# Tuning a nanobody against a bacterial phosphatase domain

The target was a tyrosine specific protein phosphatases domain-containing protein from a Nitrospirota bacterium.

Target sequence: MHPINEFLAVGNAQDAAKPAQFITVVLNVAAENEVAPPAGRAYTWIPFKEFAEADPVQLDEAVEWLEQREKGNRLIVCCRAGMGRSVSVAIAYLCLVKAMLYEEAVKLVSARRPGATPLPNLEATICFVKTLRDKRNGKT

Starting nanobody: QVQLVESGGGLVRTGGSLRLSCAASGSTSSIFSWKWYRQAPGLQREWIATIYNDGTANYASSVEGRFTGSRENEETVYLYLNNLEPEDTAVYYCEVILRETLDLYWGQGTQVTVSS

Here is the predicted structure of the unmutated complex.
Amino acid sequence: MHPINEFLAVGNAQDAAKPAQFITVVLNVAAENEVAPPAGRAYTWIPFKEFAEADPVQLDEAVEWLEQREKGNRLIVCCRAGMGRSVSVAIAYLCLVKAMLYEEAVKLVSARRPGATPLPNLEATICFVKTLRDKRNGKT
Amino acid sequence: QVQLVESGGGLVRTGGSLRLSCAASGSTSSIFSWKWYRQAPGLQREWIATIYNDGTANYASSVEGRFTGSRENEETVYLYLNNLEPEDTAVYYCEVILRETLDLYWGQGTQVTVSS
């Protein structure tokens, strides 16, 4: 696994199945690799397709699920290799929840996860999700 | 241009079951996702399920295995609530998102109360 900051990491399929002891929240985003929920952790599976643009509804789900579980927890987002889908969710989380500029979020994640390859068109997808979140909160 | 009506809530005992429905009217051909949320008193609104146009669904882990979402047609989705617990007590909301505008619509909510 690769820590991104003090509360968020990215990982591969093995990290979803057998997370490190200090990980308390596991989000699996690999559509091809549903695993049994790891004991003693909050777990969900939101299946992203590999190599494709993230579905903005699924990205919204993923960010919302993590946000409600951040306080007091160590989070990991996992896909097959920990390079594409998981890093894309991590970038989105930093932008949407932590108000980080997209370029800064990409730089941080790429520095902490060498070989990070955000999904196609990720910045535009994050903007769609920001619009959804603003409308949900009564902003226009 | 979309109106949503949730229904099917009520009072049930622990272990009971309910079927919630969300019926959309108006310009429904633009809907590309259906979400279920719930909100208990004093808590933030919680995502619990998404039902996609192809009829597949995703669930929050807190309800997976107990709740089942299904799409009846282009205008109606269901949420089957099984093995209900007092912690499931909340107002349940349906949300739709339109494809082209990203407009977001909520219904009025339906109350689910689970007694011990």

The site was mostly helical. It combined hydrophobic target residues (Pro56, Val57, Phe128, Leu132) with acidic ones (Asp55, Glu61, Glu64) and basic ones (Arg69, Lys135, Arg136), beside a strand carrying Thr44 and Trp45. Numbering runs sequentially along each chain rather than following an antibody scheme.

Nothing was tested at the bench; every structure and change in binding was computed. At each step, a script made replacements in the best design so far, called the template.

## 1. Tyr59Phe + Ile97Gly + Leu102Met + Asp103Tyr

What Tyr59Phe + Ile97Gly + Leu102Met + Asp103Tyr did was reduce predicted binding. The first replacement sat in the CDR2 loop and the rest in CDR3. Neither design could be placed reliably on the target, so contacts offered no explanation. The starting nanobody remained the template.

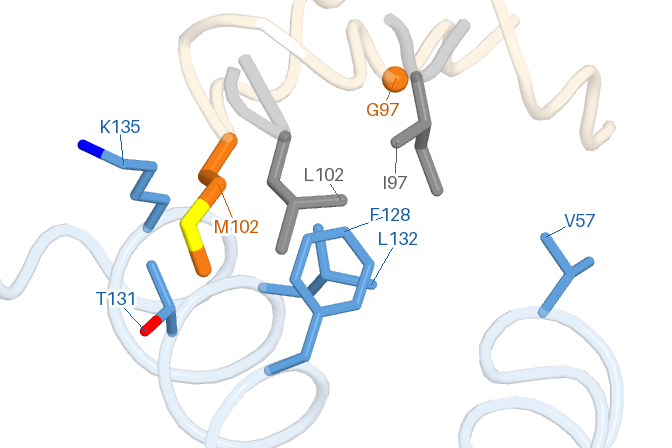
Leu102Met and Ile97Gly, with old side chains gray, new ones orange, and target Val57, Phe128, Leu132 and Lys135 blue. In every panel, a dashed line is a polar contact in that particular model; only those that persist from model to model count as bonds in the text.

## 2. Phe32Tyr

The Phe32Tyr variant was predicted to bind better. Adding a hydroxyl to this CDR1 ring gave the nanobody a credible docked position, with Tyr32 against target Val57. Tyrosine may have suited a spot where hydrophobic surface bordered polar residues. This became the template.

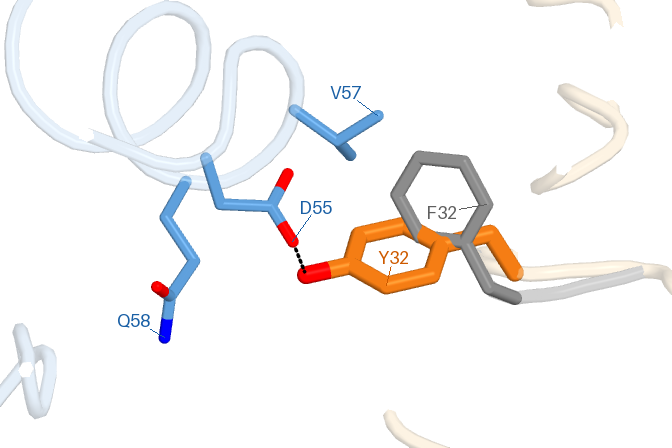
Phe32Tyr near target Asp55, Val57 and Gln58, with the old binder overlaid on the new pose.

## 3. Thr50Ile + Asn58Ser

Swapped into the template, Thr50Ile + Asn58Ser impaired modelled binding. In CDR2, Thr50 had hydrogen-bonded to target Glu61, while Asn58 had bonded to target Thr44 and touched Trp65. The variant had no dependable placement and was dropped. Isoleucine lacks a hydroxyl and serine is shorter than asparagine, so either could have been responsible.

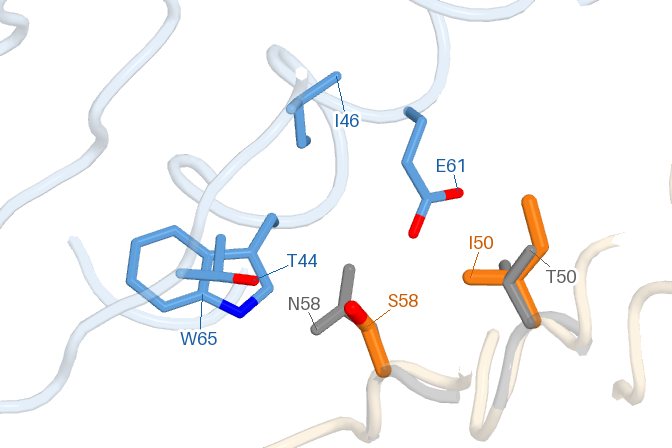
Asn58Ser and Thr50Ile overlaid on the earlier pose, near target Thr44, Glu61 and Trp65.

## 4. Thr56Arg

Checked in silico, Thr56Arg looked like an upgrade. Threonine at this CDR2 position had made no lasting contact, whereas arginine hydrogen-bonded to the backbone of target Trp45, suggesting that its reach helped. Binder Asn58 also took over from Thr50 in bonding to target Glu61, and binder Ser61 settled against target Arg69. Arg56 was carried forward.

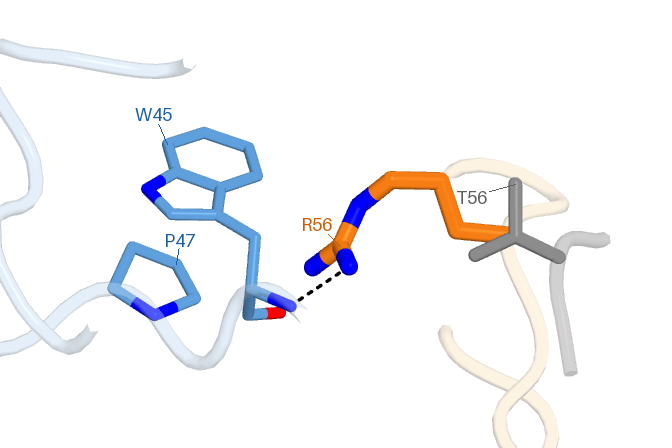
Thr56Arg beside target Trp45 and Pro47.

## 5. Arg56Asn + Leu102Phe

The effect of Arg56Asn + Leu102Phe was to weaken predicted binding. The shorter asparagine lost hold of target Trp45. In CDR3, phenylalanine kept leucine's contact with target Phe128 but left Pro56, and its backbone bonded to target Lys135. Binder Tyr52 also parted from target Glu61. With the blame impossible to divide, both replacements were set aside.

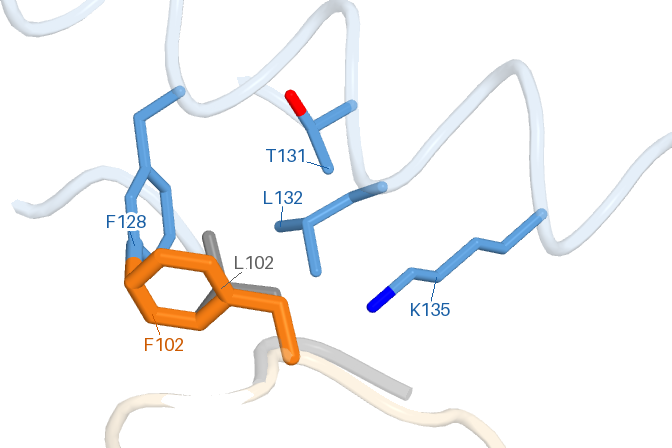
Leu102Phe near target Phe128, Leu132 and Lys135, with the old binder overlaid on the new pose.

## 6. Leu102Val

The Leu102Val variant was expected to bind worse. Leucine had rested on target Pro56 and Phe128; valine met target Leu132 instead. It was probably too short to span the original patch, and the template kept leucine.

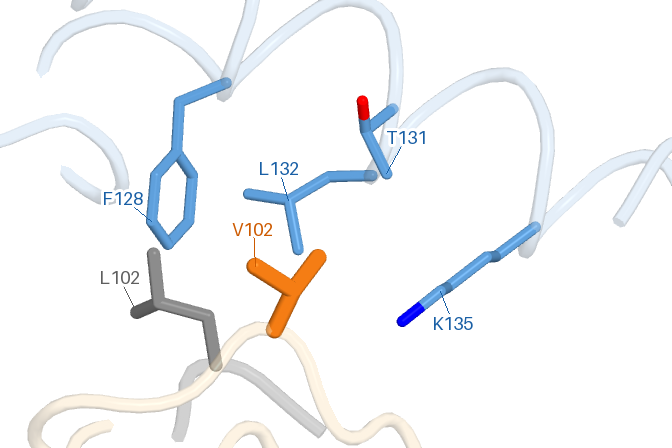
Leu102Val near target Phe128 and Leu132, with the old binder overlaid on the new pose.

## 7. Arg56Lys + Tyr105Trp

Introduced into the template, Arg56Lys + Tyr105Trp lowered computed binding. Lysine preserved the charge but not the bond to target Trp45, hinting that charge alone was insufficient. Neither ring at CDR3 position 105 held a contact. Binder Lys35 lost its salt bridge to target Glu64, and binder Trp47 its backbone bond to target Gln68. The template stood.

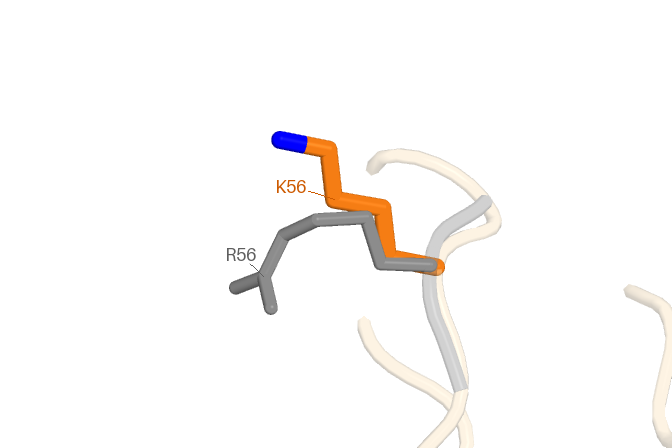
Arg56Lys, with the old binder overlaid on the new pose and no target residue near enough to draw.

## 8. Tyr59Arg + Leu102Tyr

In the calculations, Tyr59Arg + Leu102Tyr looked like a large upgrade. Tyr102 retained leucine's contacts with target Pro56 and Phe128, added Val57, and hydrogen-bonded to Asp55. Position 59 bonded to target Arg69 through its backbone with either side chain, making Tyr102 the likelier contributor, though this step did not isolate it.

Binder Thr50 regained its bond to target Glu61, while binder Lys35 and Tyr37 let go of target Glu64. Both replacements entered the template.

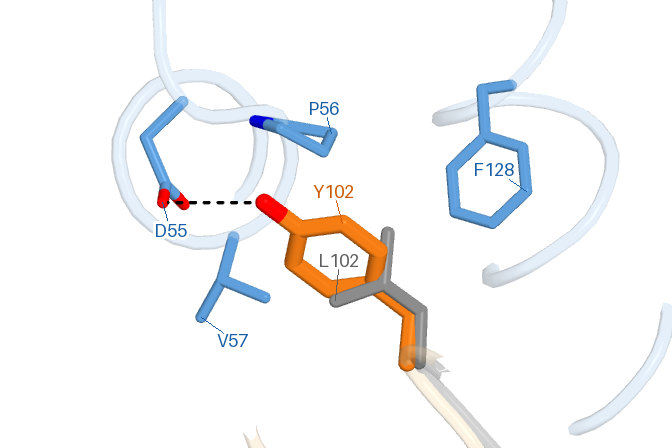
Leu102Tyr among target Asp55, Pro56, Val57 and Phe128.

## 9. Lys35Glu + Thr50Val + Tyr52Ala + Glu95Gly

What Lys35Glu + Thr50Val + Tyr52Ala + Glu95Gly did was cut predicted binding sharply. Binder Lys35 and Glu95 had formed salt bridges with target Asp60 and Arg136 respectively, and binder Thr50 and Tyr52 had hydrogen-bonded to target Glu61. Reversing one charge, deleting another and removing the hydroxyls plausibly dismantled this polar network. The variant could not be docked convincingly and was discarded.

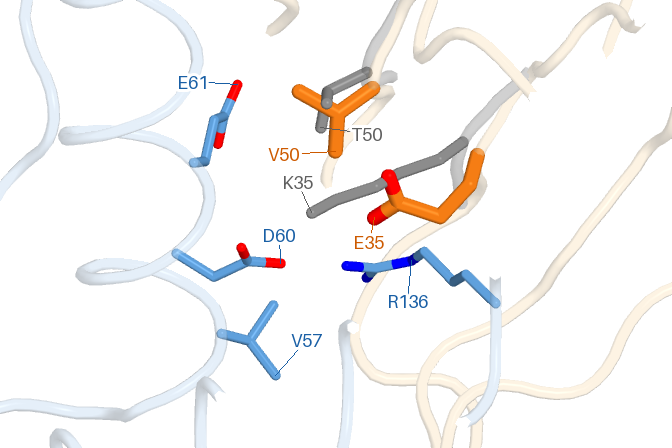
Lys35Glu and Thr50Val overlaid on the earlier pose, near target Asp60, Glu61 and Arg136.

## 10. Asn58His

The Asn58His variant was predicted to bind far worse. Histidine kept asparagine's hydrogen bonds to target Thr44 and Glu61, while its packing shifted from the former to the latter. The bulkier ring may have fitted poorly, but the contacts did not explain so large a loss. Asn58 stayed.

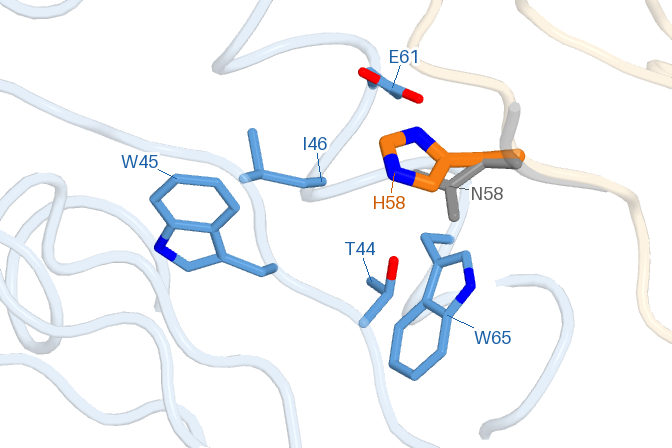
Asn58His beside target Thr44, Glu61 and Trp65.

## 11. Arg56His + Asn58Thr

Placed in the template, Arg56His + Asn58Thr greatly impaired modelled binding. His56 still leaned on target Trp45 but did not bond to its backbone, and Thr58 held target Glu61 but lost Thr44. A looser grip on the target's strand was a plausible cause. Neither replacement was kept.

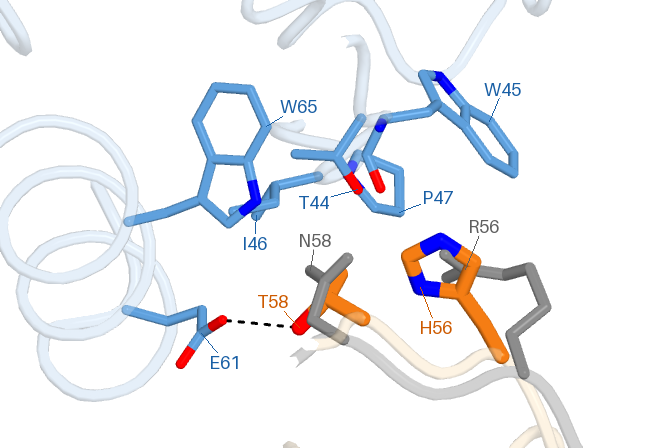
Asn58Thr and Arg56His near target Thr44, Trp45, Pro47 and Glu61.

## 12. Tyr102Lys

Tested computationally, Tyr102Lys looked like a major downgrade. Lysine still lay against target Pro56 and Phe128, but lost Val57 and, despite its positive charge, did not pair with Asp55. This lone replacement suggested that tyrosine's ring and hydroxyl fitted the patch better than a flexible chain. Tyr102 remained.

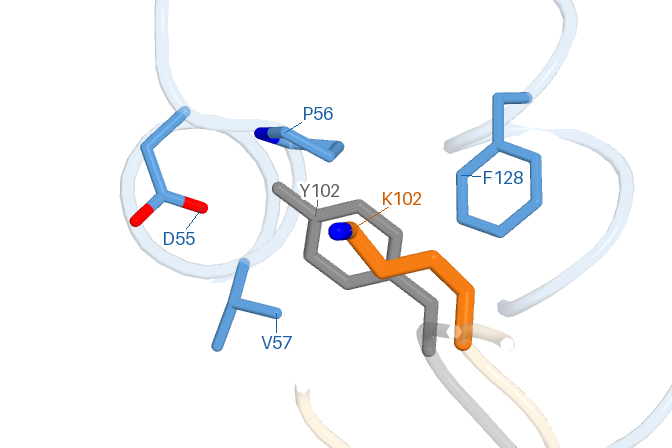
Tyr102Lys among target Asp55, Pro56, Val57 and Phe128.

## 13. Lys35Glu + Ile97Pro + Tyr102Thr + Leu104Ile

The result of Lys35Glu + Ile97Pro + Tyr102Thr + Leu104Ile was a steep fall in predicted binding. The nanobody docked differently: position 97 moved from target Val57 to Leu132, and Thr102 found no consistent partner. Glu35 formed a salt bridge with target Arg136 and Ile104 met target Lys135, apparently without compensating. The template was unchanged.

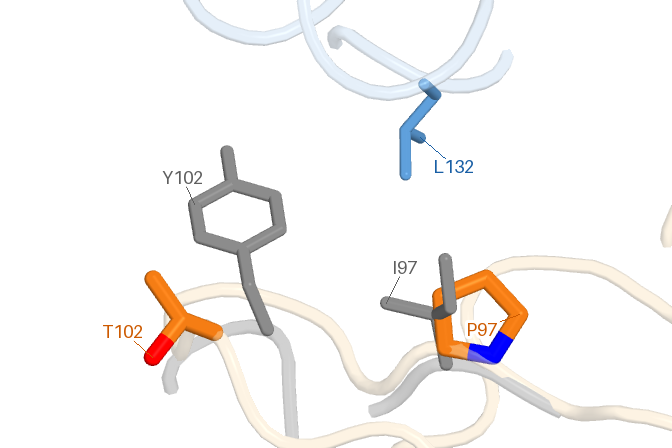
Tyr102Thr and Ile97Pro near target Leu132, with the old binder overlaid on the new pose.

## 14. Tyr32Phe + Tyr102Leu

The Tyr32Phe + Tyr102Leu variant was computed to bind much worse. Each tyrosine had hydrogen-bonded to target Asp55. The restored residues still packed, Phe32 against target Asp55, Val57 and Gln58, and Leu102 against target Pro56 and Phe128, but neither had a hydroxyl. Covering an acid without offering it a partner was probably costly.

As in steps 10 and 12, renewed bonds from binder Lys35 and Tyr37 to target Glu64 brought no rescue. The tyrosines stayed.

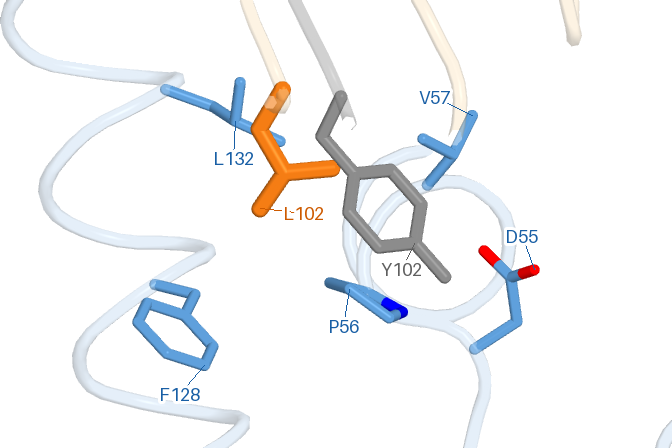
Tyr102Leu near target Asp55, Pro56, Val57 and Phe128.

## 15. Ser30Asp + Ser33Thr + Tyr52Trp + Arg59Tyr

Swapped into the template, Ser30Asp + Ser33Thr + Tyr52Trp + Arg59Tyr boosted predicted binding. Trp52 gave up tyrosine's hydrogen bond to target Glu61 but spread across Val57, Gln58 and Glu61. In CDR1, position 30 still made no lasting contact and position 33 only grazed target Val57. Tyr59 preserved the backbone bond to target Arg69.

Binder Lys35 switched its salt bridge from target Asp60 to Glu61, and binder Arg56 traded its bond to target Trp45 for contact with Pro47. Tryptophan's broader surface could explain the gain, but it was never tried alone. All four replacements were kept.

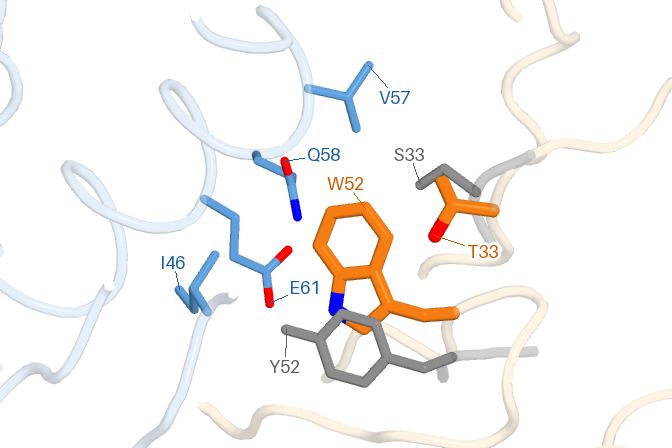
Tyr52Trp and Ser33Thr near target Ile46, Val57, Gln58 and Glu61.

## The final design

Step 15 gave the best design overall, with a confidently modelled interface and far better predicted binding than the start. Its net changes were Ser30Asp + Phe32Tyr + Ser33Thr + Tyr52Trp + Thr56Arg + Leu102Tyr.

Final sequence: QVQLVESGGGLVRTGGSLRLSCAASGSTSDIYTWKWYRQAPGLQREWIATIWNDGRANYASSVEGRFTGSRENEETVYLYLNNLEPEDTAVYYCEVILRETYDLYWGQGTQVTVSS

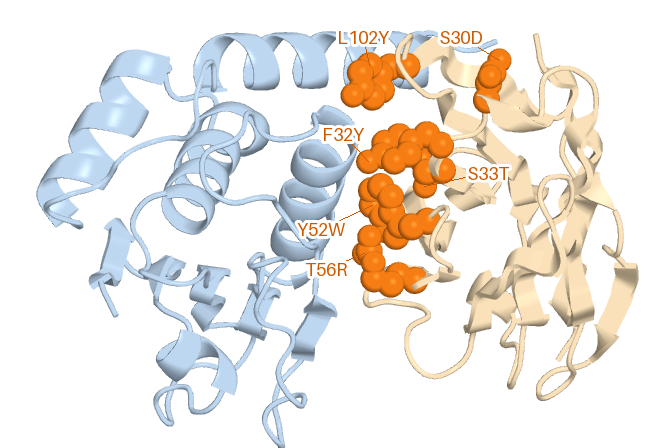
The final complex, with the target pale blue, the binder pale orange and side chains that differ from the start as orange spheres.

## What this target wants

The predictions favored tyrosines at binder positions 32 and 102, with hydroxyls bonding to target Asp55 and rings together covering target Pro56, Val57 and Phe128. Along the target's strand, they favored a long arginine at 56 reaching target Trp45 and a compact asparagine at 58 bonding to target Thr44.

The best design also surrounded target Glu61 with a positive Lys35, a polar Thr50 and a broad Trp52, and paired binder Glu95 with target Arg136, although these positions were only varied in groups. The unvaried framework contributed too: Trp47 lay along the target helix bearing Trp65, while Tyr37 and Trp106 met target Arg136.

The predictions argued against valine or lysine at 102, histidine at 58, and combinations that shortened Arg56 or stripped away the polar partners of target Asp55 and Glu61.